# Reading a nanobody interface on glutathione S-transferase, one mutation at a time

Our target is a glutathione S-transferase from Alphaproteobacteria: MTLKLYHCPRTRSIRVYWALEELGLDYEIEPVPFDRAWFRSPEWRALSPVGKVPVFFDGEERLIESVAVIHYLAEKYAEGKLARRPTDSDYGQFLQWLHFGEAGVGPYVTMLIAQTRLLPPEQRLEPMKQWAIAETKNCCAFIEQSLEGKQFILGDEFSLADISLGYALYLVKISGEAQNILGPRTQEYFARLAARPAWKKASAA

Our starting binder is a nanobody, numbered straight along the chain shown: QVQLQESGGGLVQAGGSLRLSCAASGSISNVLQWGWYRQAPGKQREFVAISVARFSNYAGSVKGRFTISRDNAKNTVYLQMNSLEPEDTAVYYCNVRIAGVDYWGQGTQVTVSA

A model of the two together, with the target as the first chain:
Amino acid sequence: MTLKLYHCPRTRSIRVYWALEELGLDYEIEPVPFDRAWFRSPEWRALSPVGKVPVFFDGEERLIESVAVIHYLAEKYAEGKLARRPTDSDYGQFLQWLHFGEAGVGPYVTMLIAQTRLLPPEQRLEPMKQWAIAETKNCCAFIEQSLEGKQFILGDEFSLADISLGYALYLVKISGEAQNILGPRTQEYFARLAARPAWKKASAA
Amino acid sequence: QVQLQESGGGLVQAGGSLRLSCAASGSISNVLQWGWYRQAPGKQREFVAISVARFSNYAGSVKGRFTISRDNAKNTVYLQMNSLEPEDTAVYYCNVRIAGVDYWGQGTQVTVSA
């Protein structure tokens, strides 16, 4: 069975690529261009019905949702490495932070990217940009508070929760609004994540 | 190195059917993604159908008339073409994509007469 990631630079597929590297799994990369016409094409829609990345294959099983994929990989192929079990005392916090990167802060930072980078300028709405900044900042204030006294979001050990949050923080940085949005502990935290060889490999493309 | 061989083309009257086959050989294992494309004289090569694992999609112009299928044991992909129309006349090419590399067959001619 071959693990295969359809990877597009600067996209959510970075979480999966990063997790594959951190877990030490063997895999193949299928390059996907950052191209709106391609994402709308019937070819791509066979792989990704919603026209998004990542798309991941475990043999012939297709998986989407970057956070779901990294959790799946850790449990199925790495005996729960970087994850938590229901019997662990921090299991609830693990699930919370694992999902916060995509379901909590993710929607707001995605809107921020849309209003600063993706939409044509004539389709951008300044009030929507300001709303996205405010909501992202609110979410990042919670991250900032939660990092007090910690190296990683769950404590002293790196986990999939950090992979989930790390990509969201990367998006804040590429939006150009990091100075406005991120507190000092969160900036140090992202720098710590970005120093990891697995992040450097996954994000370099 | 992967080699692709299409077959099953020919001349058919409008409303008829044909089944194309494409067999892959060479340094190959577990083909995940197959495609069919076509090129009419004087036109660009265009997408017809794709199969990725158990999922498929089609160009709008052939949807409902053409069906892609595969036999993984034989490393073969098929294109069942029903209700053929003169505008379906083209050279049909199969495609395999492995690790970012596209492999193409030599093509098989399909001609649909009025």
């Amino acid at each position: 069975m071959t693990l295969k990631l359809y990877h597009c630079p600067r996209t959510r597929s970075i979480r999966v690529y990063w997790a594959l590297e951190e877990l030490g799994l063997d895999y193949e990369i299928e390059p996907v261009p950052f191209d709106r016409a391609w994402f709308r094409s019937p070819e791509w829609r066979a792989l990704s019905p919603v026209g998004k990345v990542p798309v991941f294959f475990d043999g012939e099983e297709r998986l989407i949702e970057s956070v779901a994929v990294i959790h799946y990989l850790a449990e199925k192929y790495a005996e729960g490495k970087l994850a938590r079990r229901p019997t662990d005392s921090d299991y609830g916090q693990f699930l919370q932070w694992l999902h916060f990167g995509e379901a909590g802060v993710g929607p707001y930072v995605t809107m921020l990217i849309a209003q600063t980078r993706l939409l044509p300028p004539e389709q951008r709405l300044e009030p929507m940009k300001q709303w996205a900044i405010a909501e992202t900042k609110n979410c990042c204030a919670f991250i900032e508070q939660s990092l007090e006294g910690k190296q990683f979001i769950l404590g002293d050990e790196f986990s999939l929760a950090d992979i989930s949050l790390g990509y969201a923080l990367y998006l804040v940085k590429i939006s150009g609004e990091a100075q406005n949005i991120l507190g000092p502990r969160t900036q140090e935290y992202f720098a710590r994540l970005a120093a990891r060889p697995a992040w450097k490999k996954a994000s370099a493309a | 190195q992967v080699q692709l061989q299409e077959s099953g083309g020919g001349l058919v009257q409008a409303g008829g059917s044909l089944r194309l086959s494409c067999a892959a050989s060479g340094s190959i294992s577990n083909v995940l993604q197959w495609g069919w494309y076509r090129q009419a004289p004087g036109k660009q090569r265009e997408f017809v159908a794709i199969s990725v694992a158990r999922f498929s999609n089609y160009a709008g112009s052939v949807k409902g008339r053409f069906t892609i299928s595969r036999d993984n044991a034989k490393n073969t992909v098929y294109l069942q073409m029903n209700s053929l129309e003169p505008e379906d006349t083209a050279v049909y090419y199969c495609n395999v994509r492995i690790a970012g590399v596209d492999y193409w067959g030599q093509g098989t001619q399909v001609t649909v007469s009025a």

Every structure and every verdict on binding in what follows is computed; nothing has been tested at the bench.

## CDR2 near Ala46, CDR1 at Lys4 and Phe57

We begin in the binder's CDR2 with Ser56Thr. Ser56 sits at the edge of the interface, just grazing the target's Ala46. Judged against the baseline, the Ser56Thr variant's predicted hold on the target is neither firmer nor looser. Thr56 grazes Ala46 just as Ser56 does. The likely reason is that one extra methyl group changes little where there is so little contact. The baseline stays as it is.

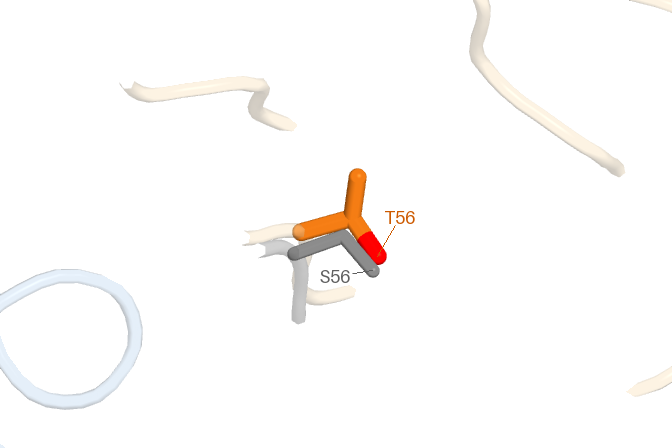
Close-up of Ser56Thr, old side chain gray and new one orange; no target residue (these would be blue) is close enough to be drawn. Throughout, dashed lines are the polar contacts of just the one model drawn; the description keeps to bonds found in a majority of the models.

Now to CDR1, and Leu32Tyr. Leu32 is a greasy side chain resting against the target's Lys4 and Phe57. The predicted effect of Leu32Tyr on binding is detrimental. Tyr32 still rests against both residues, and even adds a hydrogen bond to the backbone of the target's Gly59. Elsewhere, though, the binder's Asn72 loses its hydrogen bond to the target's Glu60. Perhaps the larger side chain disturbs its surroundings, so that a gain in one place is paid for in another. Leu32 remains.

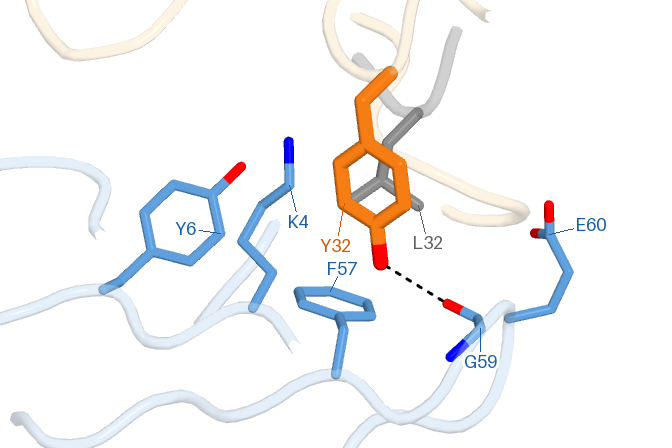
Close-up of Leu32Tyr, with the target's Lys4, Tyr6, Phe57, Gly59 and Glu60.

## CDR3 beside Glu28 and Glu30

In CDR3 we try Gly100Asp. Gly100 has no side chain to offer; its backbone hydrogen-bonds to the target's Glu30. For the Gly100Asp variant, we'd expect binding to be far weaker than the baseline's. The model no longer settles on a placement we can trust, so there are no new contacts to read. A plausible cause is charge: aspartate brings a negative group close to Glu30, which is negative too. Gly100 stays.

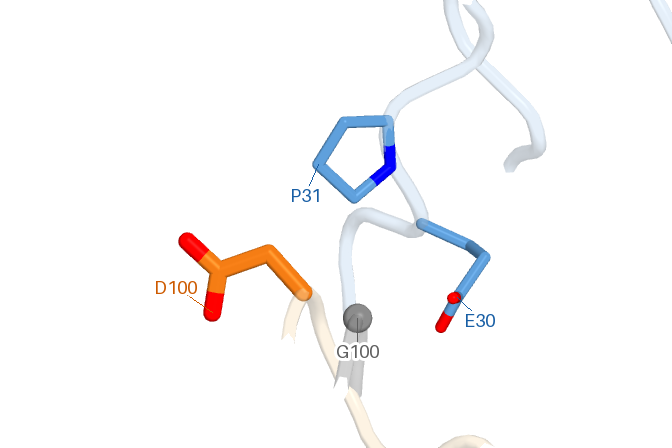
Close-up of Gly100Asp, with the target's Glu30 and Pro31.

Next come two mutations together, Tyr58Phe + Ala99Gln. Tyr58, in CDR2, only skims the target's Pro42. Ala99, in CDR3, hydrogen-bonds to Glu30 through its backbone, while its small side chain adds little. The Tyr58Phe + Ala99Gln change is predicted to help binding. Phe58 skims Pro42 as before. Gln99 keeps the backbone hydrogen bond and also lays its longer side chain against the target's Glu28. That added contact is a reasonable candidate for the gain, but the two mutations arrive together, so we can't divide the credit. Both are carried forward into a new baseline.

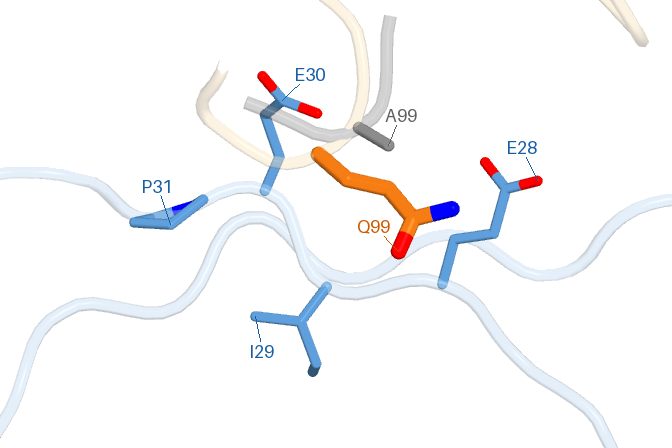
Close-up of Ala99Gln, with the target's Glu28, Ile29, Glu30 and Pro31.

## Phe57, Ala46 and Glu30 on the new baseline

Back to position 32 in CDR1, this time with Leu32Lys. Leu32 is still resting against the target's Lys4 and Phe57. Judged against the baseline, the Leu32Lys variant's predicted hold on the target is far looser. No reliable placement emerges from the model. The likely trouble is that a charged side chain is a poor substitute for a greasy one against Phe57. Leu32 stays.

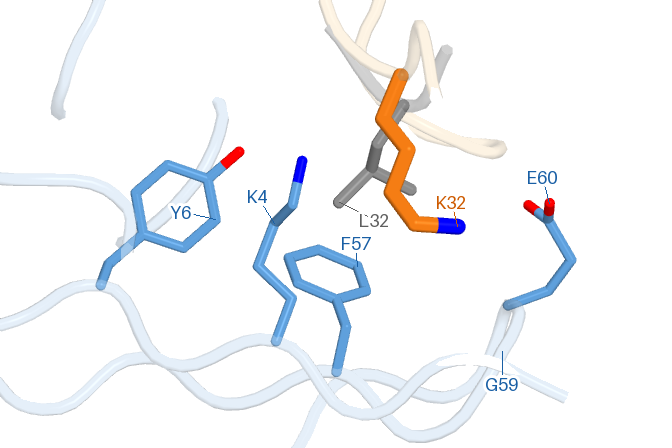
Close-up of Leu32Lys, with the target's Lys4, Tyr6, Phe57, Gly59 and Glu60.

Ser56Thr returns, now beside Phe58 and Gln99. Ser56 still has only its faint contact with the target's Ala46. The predicted effect of Ser56Thr on binding is neutral. Thr56 makes the same faint contact, which fits the idea that this spot is too far out for a methyl group to matter. The baseline keeps Ser56.

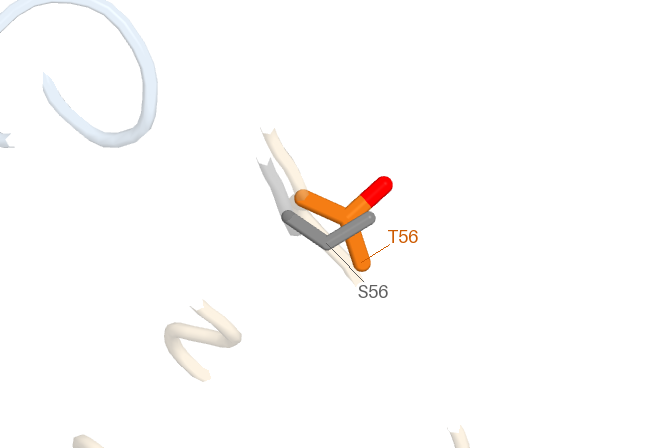
Close-up of Ser56Thr on the new baseline; no target residue is close enough to be drawn.

Leu32Tyr also gets a second hearing. Leu32 covers Lys4 and Phe57, as before. For the Leu32Tyr variant, we'd expect binding to be weaker than the baseline's. Tyr32 again keeps those contacts and gains the hydrogen bond to Gly59's backbone. But Asn72 again lets go of Glu60, Asn57 no longer rests against the target's Pro42, and Gln99 leaves Glu28. The likely reading is the same: the larger side chain fits less well among its neighbors. Leu32 is kept.

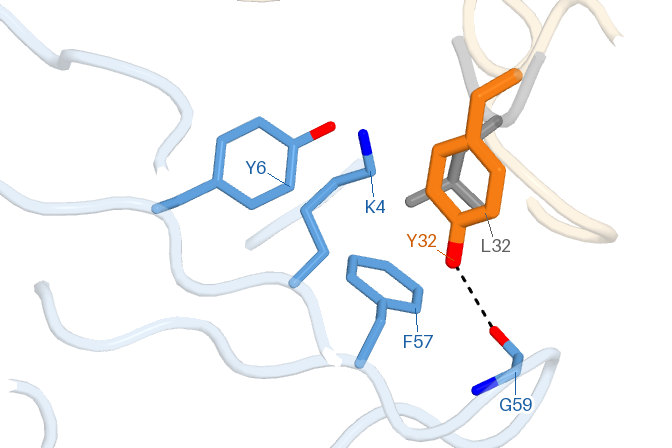
Close-up of Leu32Tyr on the new baseline, with the target's Lys4, Tyr6, Phe57 and Gly59.

Then Gly100Asp once more, with Gly100's backbone still hydrogen-bonded to the target's Glu30. The Gly100Asp change is predicted to hurt binding badly. Once again the model finds no dependable arrangement, and negative charge beside negative charge remains the simplest explanation. Gly100 stays put.

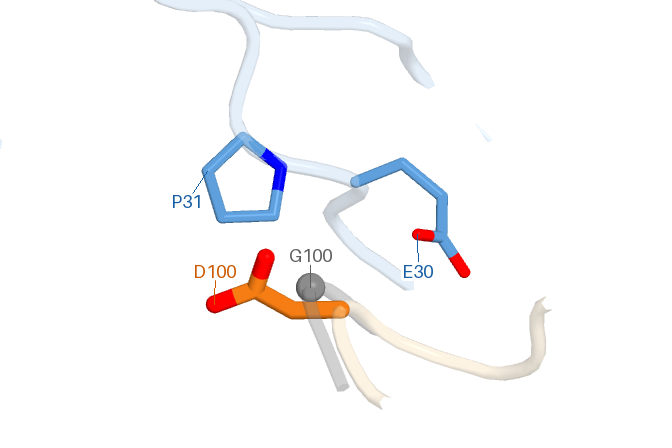
Close-up of Gly100Asp on the new baseline, with the target's Glu30 and Pro31.

The next variant pairs CDR2 with CDR3: Val52Leu + Gly100Tyr. Val52 rests against the target's Leu47 and Phe57, and Gly100 makes its backbone hydrogen bond to Glu30. Judged against the baseline, the Val52Leu + Gly100Tyr variant's predicted hold on the target is far looser. Neither new residue has a placement we can trust. Tyrosine is far bulkier than glycine, so crowding at position 100 is one possibility, but nothing here separates the two mutations. Neither is adopted.

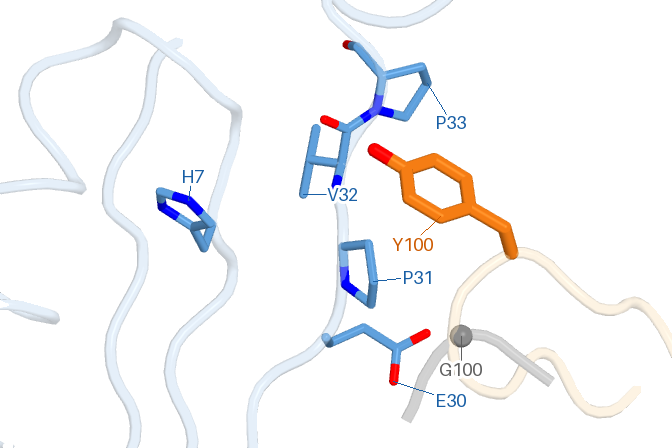
Close-up of Gly100Tyr, with the target's His7, Glu30, Pro31, Val32 and Pro33.

## The Glu60 loop and the charged side of CDR3

Now Arg54Lys, in CDR2. Arg54 has a slight contact with Glu60, in a loop of the target. The predicted effect of Arg54Lys on binding is favorable. Oddly, Lys54 makes no lasting contact with the target at all. Positive charge is preserved, but the contacts don't explain the improvement, and we should leave it at that. Lys54 joins the baseline.

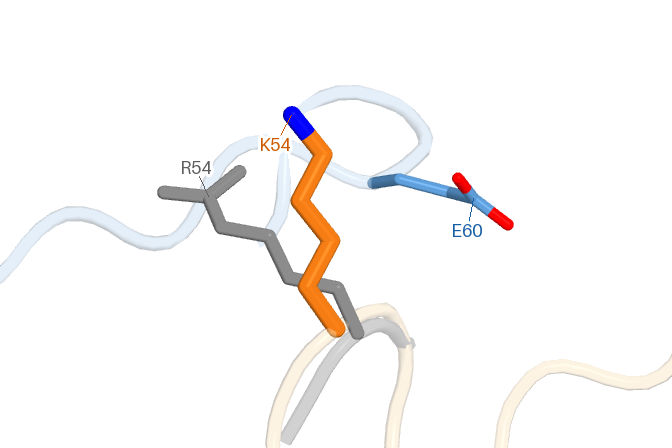
Close-up of Arg54Lys, with the target's Glu60.

Over to CDR3 and Arg97His. Arg97 forms a salt bridge with the target's Glu30, positive against negative. For the Arg97His variant, we'd expect binding to be far weaker than the baseline's. His97 has only a glancing contact with Glu30, and the salt bridge is gone. Histidine is shorter and mostly uncharged at neutral pH, so it is probably a weak replacement here. Arg97 stays.

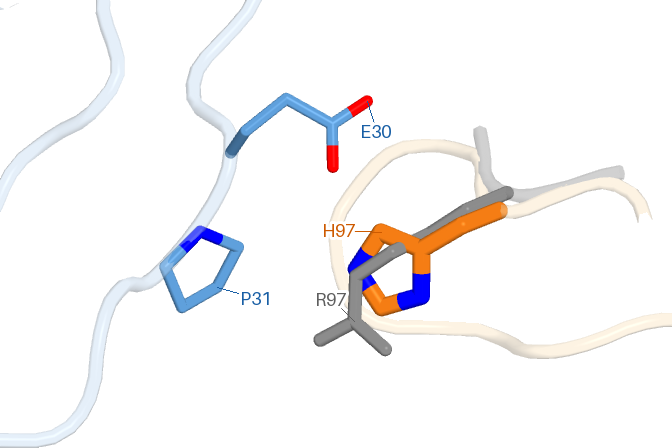
Close-up of Arg97His, with the target's Glu30 and Pro31.

Ser56Thr comes up again, now with Lys54 nearby in the sequence. Ser56 is still only at the fringe of Ala46. The Ser56Thr change is predicted to be neutral for binding. Thr56 sits at the same fringe, and again the small added bulk seems to have nothing to work on. Ser56 remains.

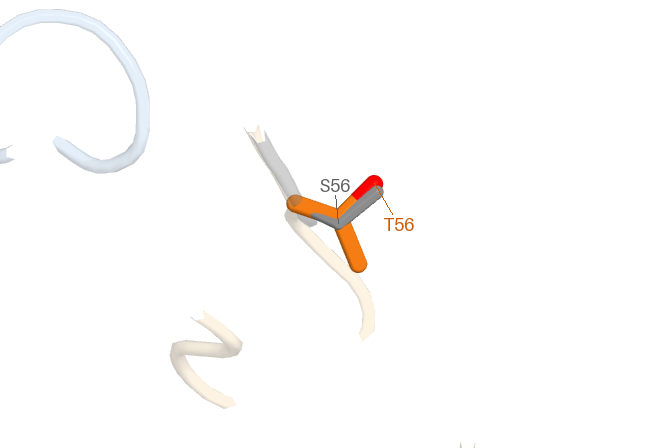
Close-up of Ser56Thr with Lys54 in the baseline; no target residue is close enough to be drawn.

Next door to Arg97 we have Ile98Arg. Ile98 is a greasy side chain with only a passing contact to the target's Glu30. Judged against the baseline, the Ile98Arg variant's predicted hold on the target is firmer. Arg98 forms a salt bridge with the target's Glu28, although it also comes close to Lys4, which is positive as well. Our inference is that the attraction to Glu28 outweighs that repulsion. Arg98 is carried forward.

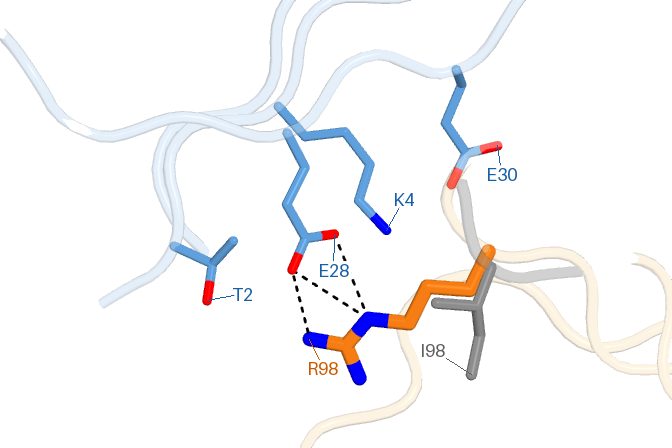
Close-up of Ile98Arg, with the target's Thr2, Lys4, Glu28 and Glu30.

## Position 32 again, and CDR2 against the Pro42 helix

With Arg98 in place, we return to CDR1 for Leu32Thr. Leu32 now rests against the target's Glu60 as well as Lys4 and Phe57. The predicted effect of Leu32Thr on binding is strongly detrimental. Thr32 hydrogen-bonds to Lys4 but gives up the greasy contact. There are gains elsewhere: the binder's Tyr37 hydrogen-bonds to the target's Glu43, Phe55 meets Phe57, and Arg97 lies against Glu30. Arg98 also moves away from Lys4, while Asn72 loses Glu60. Threonine's smaller, more polar side chain probably can't replace what leucine covers. Leu32 stays.

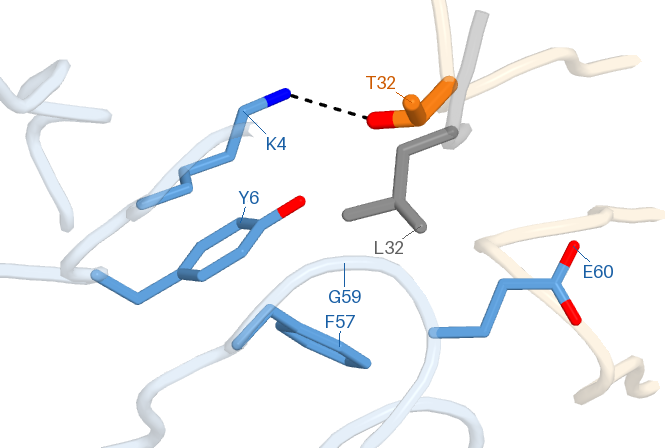
Close-up of Leu32Thr, with the target's Lys4, Tyr6, Phe57, Gly59 and Glu60.

Same position, opposite charge to lysine: Leu32Glu. Leu32 has the same three neighbors, and one of them, Lys4, is positive. For the Leu32Glu variant, we'd expect binding to be far weaker than the baseline's. The model offers no trustworthy placement, so no salt bridge to Lys4 can be claimed. As with lysine, the likely cost is putting a charge where a greasy side chain sits against Phe57. The baseline is unchanged.

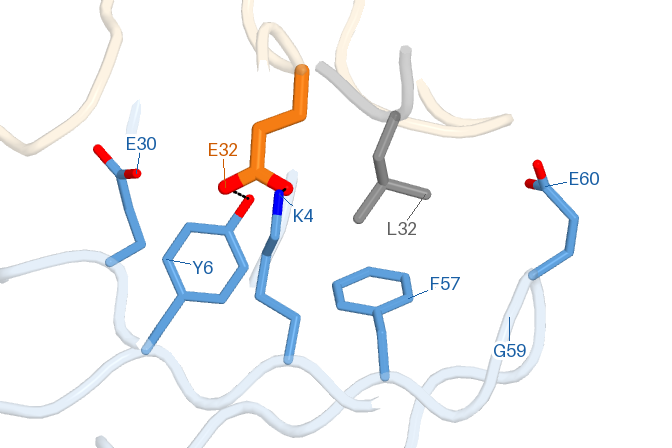
Close-up of Leu32Glu, with the target's Lys4, Tyr6, Glu30, Phe57, Gly59 and Glu60.

In CDR2 we turn to Asn57Tyr. Asn57 rests against Pro42 and Ala46 on a target helix, and its side chain hydrogen-bonds to Pro42's backbone. The Asn57Tyr change is predicted to hurt binding badly. Tyr57 still rests against both residues, but that hydrogen bond is lost. Elsewhere, Leu32 reaches the target's Tyr6 and Tyr37 engages Glu43, while Gln99 leaves Glu28. The missing hydrogen bond is the likeliest cost, and the new contacts don't appear to cover it. Asn57 stays.

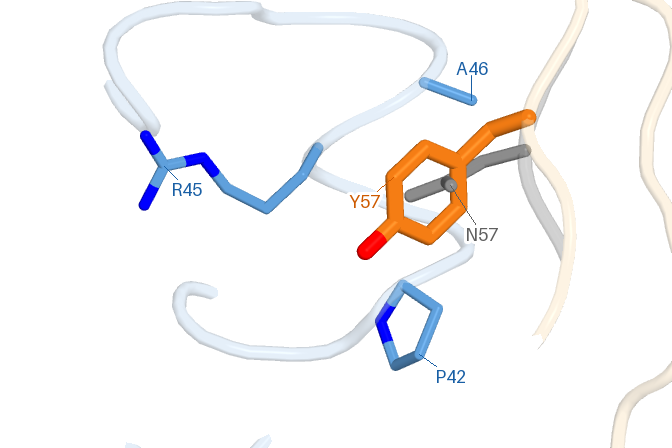
Close-up of Asn57Tyr, with the target's Pro42, Arg45 and Ala46.

One residue along is Phe58Ile. Phe58, itself a replacement for tyrosine, just skims Pro42. Judged against the baseline, the Phe58Ile variant's predicted hold on the target is looser. Ile58 has no lasting contact with the target, though Tyr37 gains a hydrogen bond to Glu43. Losing the aromatic ring may matter, but so slight a contact explains little. Phe58 stays.

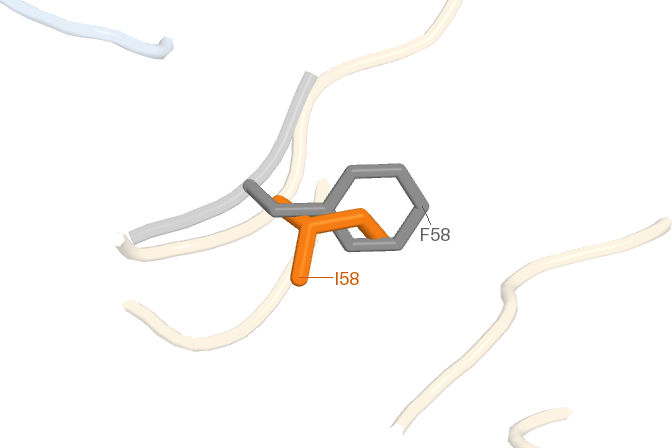
Close-up of Phe58Ile; no target residue is close enough to be drawn.

## The assembled interface

The best design overall is therefore the baseline carrying Tyr58Phe, Ala99Gln, Arg54Lys and Ile98Arg, and its binding is predicted to be far stronger than the starting design's: QVQLQESGGGLVQAGGSLRLSCAASGSISNVLQWGWYRQAPGKQREFVAISVAKFSNFAGSVKGRFTISRDNAKNTVYLQMNSLEPEDTAVYYCNVRRQGVDYWGQGTQVTVSA

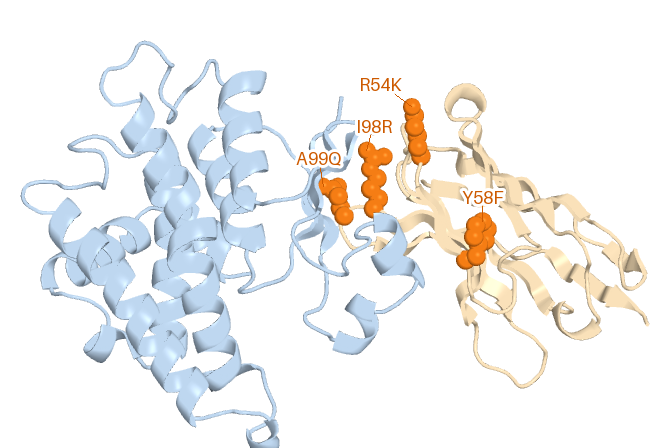
The whole final complex, target pale blue and binder pale orange, with the side chains that differ from the start as orange spheres.

## What this target wants from a binder

At position 32, the predictions favor a medium-sized greasy side chain against Lys4 and Phe57. Leucine outranks tyrosine, threonine, lysine and glutamate, so a new hydrogen bond or a charge near Lys4 is no substitute.

Along Glu28 and Glu30, they favor positive charge and reach. Arg98 brings a salt bridge to Glu28. Gln99 may help by covering Glu28, though it was only tested alongside Tyr58Phe. Arg97 was far better than histidine while it was bridging Glu30; that bridge is absent from the final model, and histidine was not retried there. Keep Gly100: aspartate fails on two baselines, while tyrosine's poor showing is shared with Val52Leu.

Against the Pro42 helix, they favor a small polar side chain at position 57, where asparagine can hydrogen-bond to the backbone. Tyrosine keeps the packing but loses that bond. At position 58, phenylalanine beats isoleucine, for reasons that remain unclear.

At the edges, Ser56Thr changes nothing on any of three baselines, and Lys54 is favored over arginine without a visible cause. The broader lesson is to protect the contacts already doing the work, add positive charge where the target is negative, and avoid trading a good fit for one extra bond.